# Changes to a minibinder against an HTH cro/C1-type domain-containing protein

Target sequence: MGEIQKLTIDGKGYVLLSEDDYQDLVDISEARAAKARIGAGEETWPEDVVKALIAGEDPVRVFRKHRGMSIKELAEKSGLSQPYLSEIETGKKEGSLDALRSIASALDVDLDDVA

Starting binder sequence: SPSRRKARRMIKWFLFFLRKLEDAVEEGDEEAVEDLIEKMSSEIEEAAQRGNPPAPDFVRFLRAFIRLLR

Backbone model:
């Protein structure tokens, strides 16, 4: 890692980083953020849930089954119809942001978990 | 970036394994560290063989995270 090079363009200062150095900073930042989330006790998912998500199963279906909810129960809690939820879970439709927010709230997960 | 967002989601999903990895490193349990790394790698590789490769940003993150702990 060499010296930090600086530029001034139109009175504003800039720092030159190689793409690799920039990616290293981003990766370290994400690693530190993840460590902080663990230290704060953020909810984690058991191995079987993680495996299903990584395998490409639909997150709404995975978390619904994890919470022990039928699609009817999720429909009731989210205020959405069963056919619409089925289409989201099978990938036939993308859920709107509002629909995904309602689903996340009903499943007690973060929007990022299902979006 | 879409790739970075996908990587952050994977990071969140993997927090279970990451927490166990941190605990194992703190305890000096090198066997547990190796077992956890192998398990995560196996799951990622299996998913990739099924057409669901991890985001490149997630792979770089994982290396940085392990490096940060050790």
């Amino acid at each position: 890692m060499g010296e930090i090079q600086k530029l001034t363009i139109d009175g504003k200062g800039y720092v030159l980083l190689s793409e690799d150095d920039y990616q290293d900073l981003v990766d370290i930042s994400e690693a530190r953020a993840a460590k902080a989330r663990i230290g704060a006790g953020e909810e984690t998912w058991p191995e079987d849930v993680v495996k299903a998500l990584i395998a490409g199963e639909d997150p709404v279906r995975v978390f619904r089954k994890h919470r022990g909810m039928s699609i009817k129960e999720l429909a009731e809690k989210s205020g959405l119809s069963q056919p619409y939820l089925s289409e989201i879970e099978t990938g036939k439709k993308e859920g709107s942001l509002d629909a995904l927010r309602s689903i996340a709230s009903a499943l007690d997960v973060d929007l990022d978990d299902v979006a | 970036s879409p790739s970075r967002r996908k990587a952050r989601r994977m990071i969140k999903w993997f927090l279970f394994f990451l927490r166990k990895l941190e605990d194992a490193v703190e305890e000096g349990d090198e066997e547990a560290v190796e077992d956890l790394i192998e398990k995560m790698s196996s799951e990622i590789e299996e998913a990739a063989q099924r057409g669901n490769p991890p985001a490149p940003d997630f792979v770089r993150f994982l290396r940085a995270f392990i490096r940060l702990l050790r």

The target was an HTH cro/C1-type domain-containing protein from Hyphomicrobiales, possibly a single domain of it. The site combined an acidic helical stretch around target Asp27, a nonpolar surface at target Ala31, Ala34 and Ile38, a second nonpolar patch around target Ile54, and acidic residues near the target's C-terminus. All three helices of the 70-residue binder made contact.

All structures and outcomes came from a predictive model, and binding was never measured. Target residues are labelled as such throughout; all others belong to the binder.

## Round 1: Lys60 and Phe68

With lysine in place of Arg60 and phenylalanine in place of Leu68, the variant ranked far worse than the starting design. Arg60, on helix 3, had formed a salt bridge with target Asp27 and a hydrogen bond with target Gln23; the shorter lysine merely rested against the latter. Phe68 kept leucine's partners, but nearby Phe65 lost target Lys35 and Ile38. Lost polar bonds, crowding or both may have been responsible.

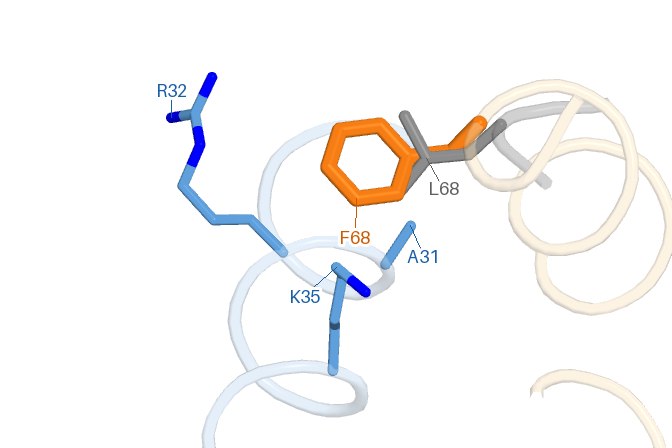
Phenylalanine (orange, new) in place of Leu68 (gray, old), with target Ala31, Arg32 and Lys35 in blue. Throughout, dashed lines are the polar contacts of just the one model drawn; a bond that most other predictions lack is treated as absent in the text.

## Round 2: Lys7 and Val10

Predicted affinity rose with lysine in place of Ala7 and valine in place of Met10. Neither original residue, both on helix 1, had touched the target consistently. Lys7 now paired with the negative charge of target Asp27, which Arg4 gave up, and Val10 met nonpolar target Ile54. Ile11 and Leu15 also gained contacts. Either change could have supplied the benefit, and both were carried forward.

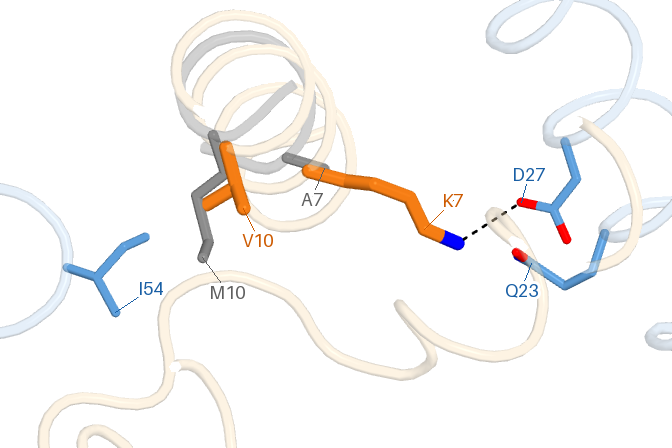
Lysine in place of Ala7 and valine in place of Met10, with target Gln23, Asp27 and Ile54.

## Round 3: Gly61 and Val65

Glycine in place of Phe61 and valine in place of Phe65 were together predicted to be severely damaging relative to the best design so far. The variant could not be placed reliably. The two rings had covered the target helix from Glu30 to Ile38, where small alanines leave room that glycine and valine probably could not fill.

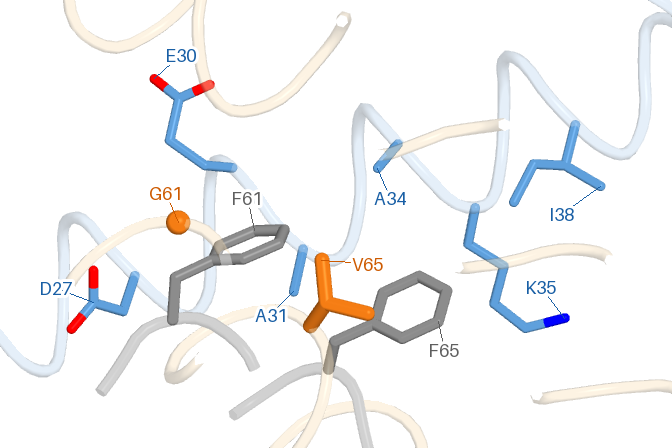
Glycine in place of Phe61 and valine in place of Phe65, overlaid on the earlier pose beside target Ala31, Ala34 and Ile38.

## Round 4: Trp14 and Ile52

Tryptophan in place of Phe14, with isoleucine in place of Asn52, was computed to be strongly unfavorable. The larger ring on helix 1 kept target Ile54 but lost target Val50, and Arg8 ceded its salt bridge with target Glu30 to Lys7. In the loop, Ile52 settled against target Ile54 and Ala55, but that added contact did not rescue the pair.

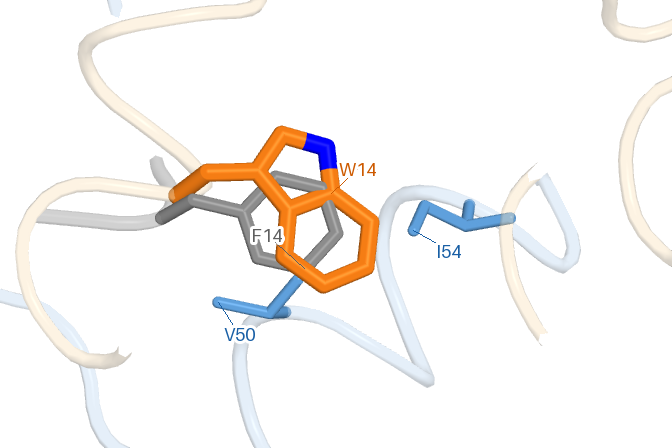
Tryptophan in place of Phe14, with target Val50 and Ile54.

## Round 5: Tyr13 and Gln43

Tyrosine in place of Trp13 and glutamine in place of Glu43 were predicted to be tolerated, without a gain, and were not kept. Tyrosine preserved contact with target Leu53 and Ile54, reached target Phe63 and hydrogen-bonded to the backbone of target Asp113. On helix 2, Gln43 still touched target Lys51 without the salt bridge. Either that bridge mattered little or the effects cancelled.

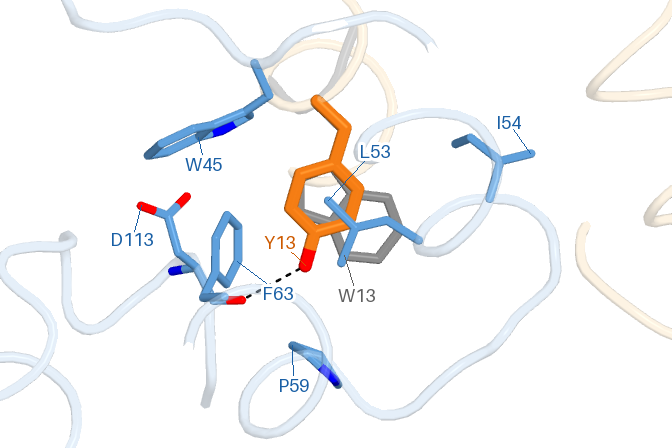
Tyrosine in place of Trp13, with target Leu53, Ile54, Phe63 and Asp113.

## Round 6: Pro16 and Val22

With proline in place of Phe16 and valine in place of Glu22, predicted affinity fell. Proline retained the contact with target Thr44 but, lacking a backbone amide hydrogen, may have strained helix 1. Valine removed the salt bridge to target Lys35, another plausible cost.

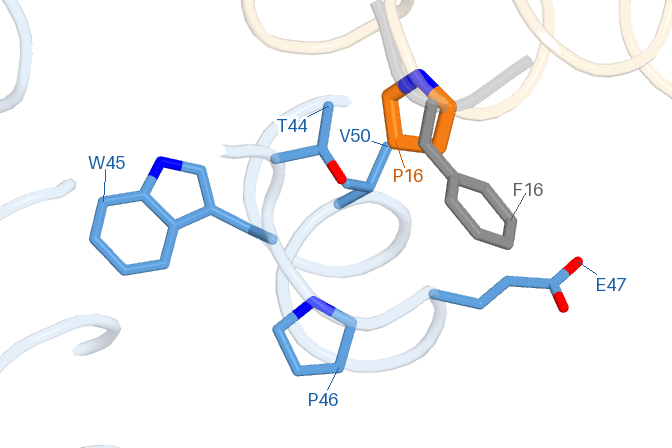
Proline in place of Phe16, with target Thr44, Trp45 and Pro46.

## Round 7: Phe8 and Ile60

Phenylalanine in place of Arg8 and isoleucine in place of Arg60 made predicted affinity fall sharply. Arg60 had formed salt bridges with target Asp20, Asp24 and Asp27, whereas isoleucine only grazed the last. Phe8 exchanged a salt bridge with target Glu30 for contact with target Arg37. Removing two positive charges from this acidic face probably explained the decline.

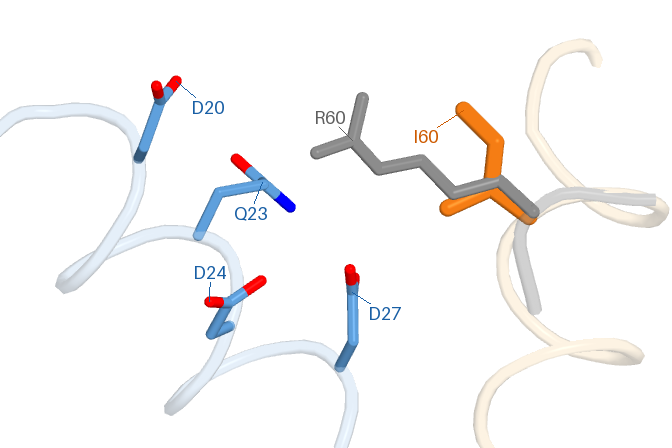
Isoleucine in place of Arg60, with target Asp20, Gln23, Asp24 and Asp27.

## Round 8: Phe13, His60 and Glu61

A variant with phenylalanine in place of Trp13, histidine in place of Arg60 and glutamate in place of Phe61 ranked far worse. No dependable binding geometry emerged. Mostly neutral histidine would be a poor substitute among the target's aspartates, and Glu61 would bring like charge near target Glu30, although neither effect was isolated.

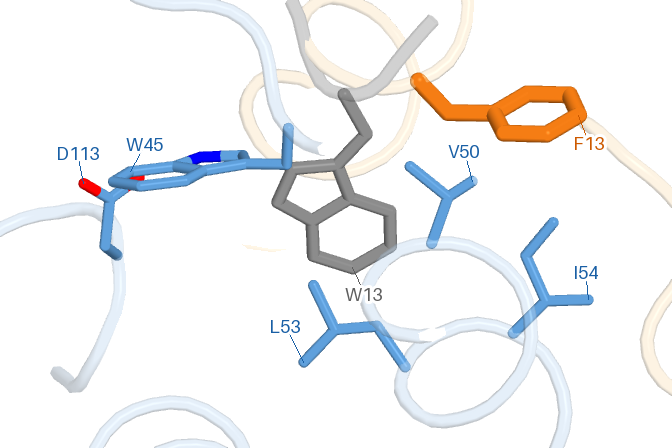
Phenylalanine in place of Trp13, with target Trp45, Leu53 and Ile54.

## Round 9: Leu8, Gly16 and Glu52

Leucine in place of Arg8, glycine in place of Phe16 and glutamate in place of Asn52 were jointly computed to be highly unfavorable. Leucine could not reproduce the salt bridge to target Glu30, but the binder's position was too uncertain for contacts to identify the cause.

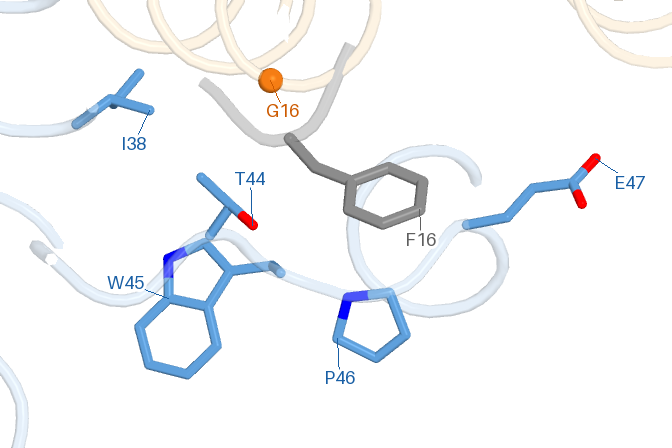
Glycine in place of Phe16, with target Thr44, Trp45 and Pro46.

## Round 10: Lys17, Val18 and Trp43

Predicted affinity fell steeply with lysine in place of Phe17, valine in place of Leu18 and tryptophan in place of Glu43. The complex could not be modelled with confidence. Phe17 had lain against target Glu47 and Val50, Glu43 had paired with target Lys51, and Leu18 had made only marginal contact. Charge and bulk introduced around target Val50 may have disrupted the fit.

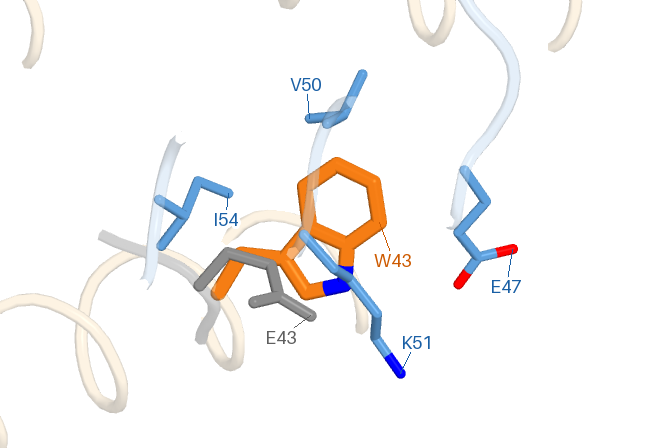
Tryptophan in place of Glu43, with target Glu47, Val50, Lys51 and Ile54.

## Round 11: His39 and His61

Histidine in place of both Lys39 and Phe61 was predicted to be very damaging, and it left the binder's placement unresolved. Lys39, on helix 2, had formed a salt bridge with target Glu47, while Phe61 had covered target Glu30 and Ala31. Histidine probably supplied neither the steady charge of one nor the nonpolar face of the other.

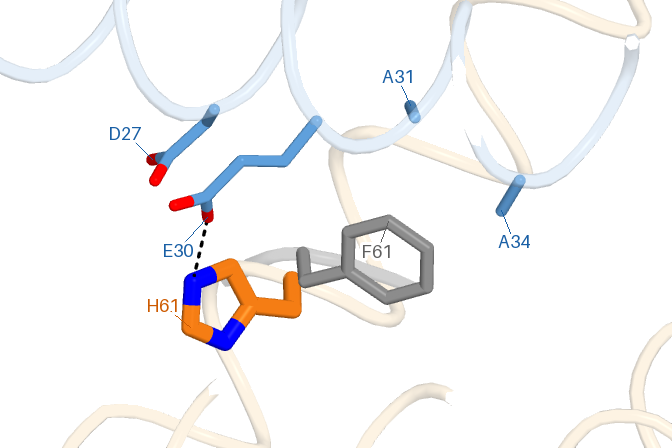
Histidine in place of Phe61, with target Glu30, Ala31 and Ala34.

## Round 12: Arg13, His16 and Glu52

The design ranked far worse with arginine in place of Trp13, histidine in place of Phe16 and glutamate in place of Asn52. The binder shifted: Arg13 kept target Leu53, but both it and Val10 lost target Ile54. His16 moved to target Trp45 and Pro46, and Glu52 found no lasting partner. The nonpolar patch may have accommodated the new charges poorly.

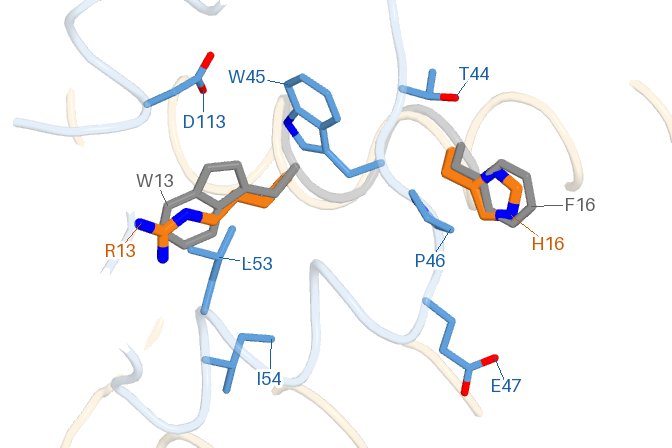
Arginine in place of Trp13 and histidine in place of Phe16, with target Trp45, Pro46, Leu53 and Ile54.

## Round 13: Tyr13 and Tyr17

Tyrosine in place of both Trp13 and Phe17 left predicted affinity about level, and neither change was retained. Tyr13 repeated its round 5 contacts, and Tyr17 lay against target Glu47 and Val50 as phenylalanine had. Keeping aromatic rings apparently preserved the packing.

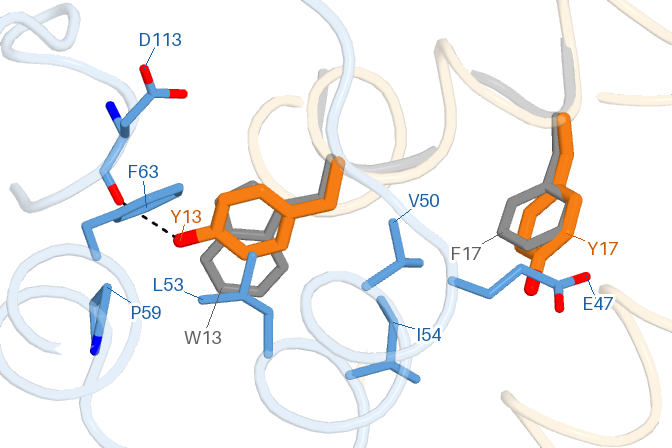
Tyrosine in place of Trp13 and Phe17, with target Glu47, Val50, Leu53 and Ile54.

## Round 14: Phe19 and Arg61

Phenylalanine in place of Arg19, combined with arginine in place of Phe61, was computed to be markedly unfavorable. No trustworthy arrangement was obtained. Despite acidic neighbors, arginine may have been too polar to cover target Ala31. The change at position 19, which had touched target Ile38, could also have contributed.

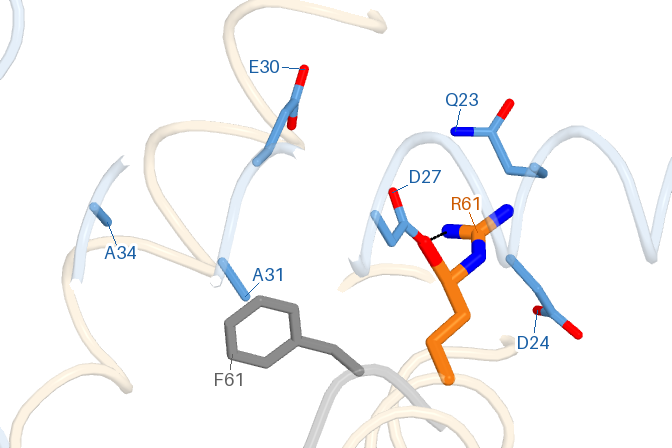
Arginine in place of Phe61, with target Asp27, Glu30 and Ala31.

## Round 15: Tyr17, Gln43 and Glu68

Tyrosine in place of Phe17, glutamine in place of Glu43 and glutamate in place of Leu68 were predicted to be tolerated, ranking about the same, and were not adopted. Tyr17 kept the existing contacts. Glu68 lost target Ala31 but gained a salt bridge with target Arg32, perhaps offsetting those lost between position 43 and target Lys51 and between Glu22 and target Lys35.

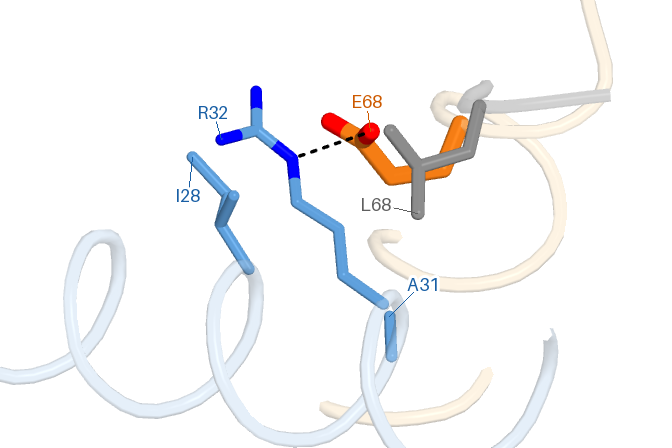
Glutamate in place of Leu68, with target Ile28, Ala31 and Arg32.

## Round 16: Arg22 and Val61

Arginine in place of Glu22 and valine in place of Phe61 were predicted to be damaging. The charge reversal removed the salt bridge to target Lys35, and Val10 lost target Ile54. Val61 still touched target Glu30 and Ala31, suggesting that a smaller nonpolar residue could partly stand in for the ring.

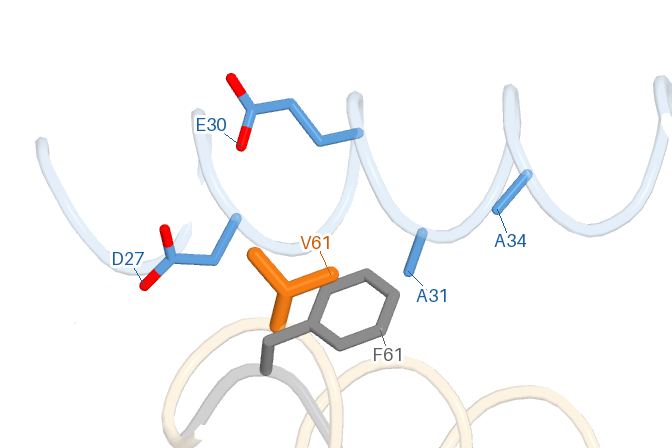
Valine in place of Phe61, with target Glu30, Ala31 and Ala34.

## Round 17: Gly16, Lys19 and Ile46

Glycine in place of Phe16, lysine in place of Arg19 and isoleucine in place of Glu46 were together predicted to be advantageous, and all three entered the best design so far. The contacts did not explain the gain. Gly16 only brushed target Thr44, Lys19 kept target Ile38, and position 46 on helix 2 had no steady target partner before or after.

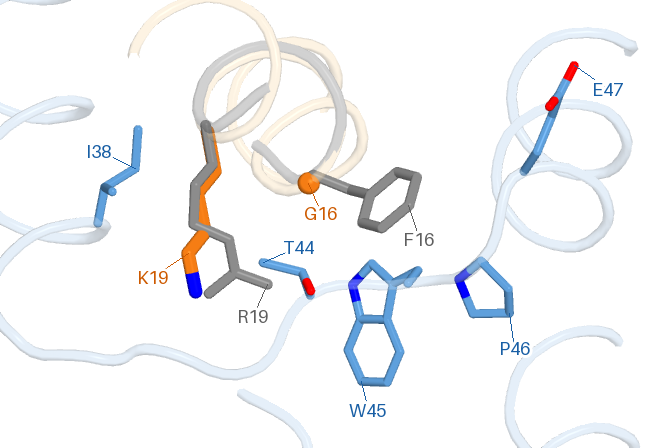
Glycine in place of Phe16 and lysine in place of Arg19, with target Ile38 and Thr44.

## Round 18: Tyr11, His15 and His17

With tyrosine in place of Ile11 and histidine in place of both Leu15 and Phe17, the variant ranked worse than the best design so far. Tyr11 lost target Glu30. His15 and His17 hydrogen-bonded to target Glu42 and Glu47, respectively, but position 15 no longer reached target Arg37 or Thr44. The new bonds apparently did not repay the lost packing and the broken salt bridge from Lys7 to target Asp27.

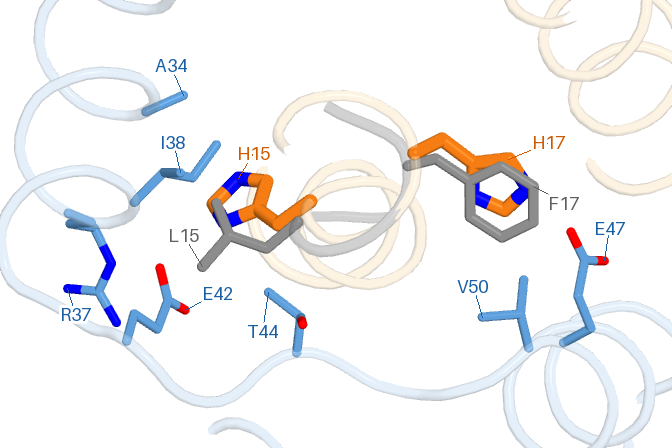
Histidine in place of Leu15 and Phe17, with target Ile38, Glu42, Glu47 and Val50.

## The final design and the target's preferences

The best design overall came from round 17 and carried Lys7, Val10, Gly16, Lys19 and Ile46. It ranked far better than the start, and its interface was predicted with confidence.

Final binder sequence: SPSRRKKRRVIKWFLGFLKKLEDAVEEGDEEAVEDLIEKMSSEIEIAAQRGNPPAPDFVRFLRAFIRLLR

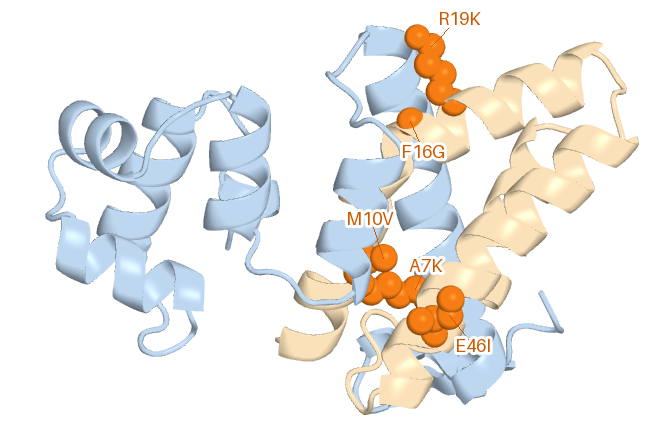
The final complex, with the target pale blue, the binder pale orange and side chains differing from the start as orange spheres.

The predictions favored positive charge along the target's acidic helix: Arg60 facing target Asp20, Asp24 and Asp27, with Lys7 at target Asp27 and Arg8 at target Glu30. They also favored nonpolar cover, from Leu15, Phe61 and Phe65 over target Ala31, Ala34 and Ile38, and from Val10, Trp13, Phe14 and Phe17 around target Val50, Leu53 and Ile54. Glu22, Lys39 and the untested Lys12 added salt bridges. Tyrosine was tolerated at positions 13 and 17, as were Gln43 and Glu68, and position 16 did not need a ring.

Because changes always came in groups, single-residue lessons remained inferences. The predictions argued most against replacing Arg60, even with lysine, and against glycine or polar residues at position 61. They also disfavored variants that replaced Arg8, Glu22 or Asn52, put proline in helix 1, or placed positive charge at positions 13 or 17.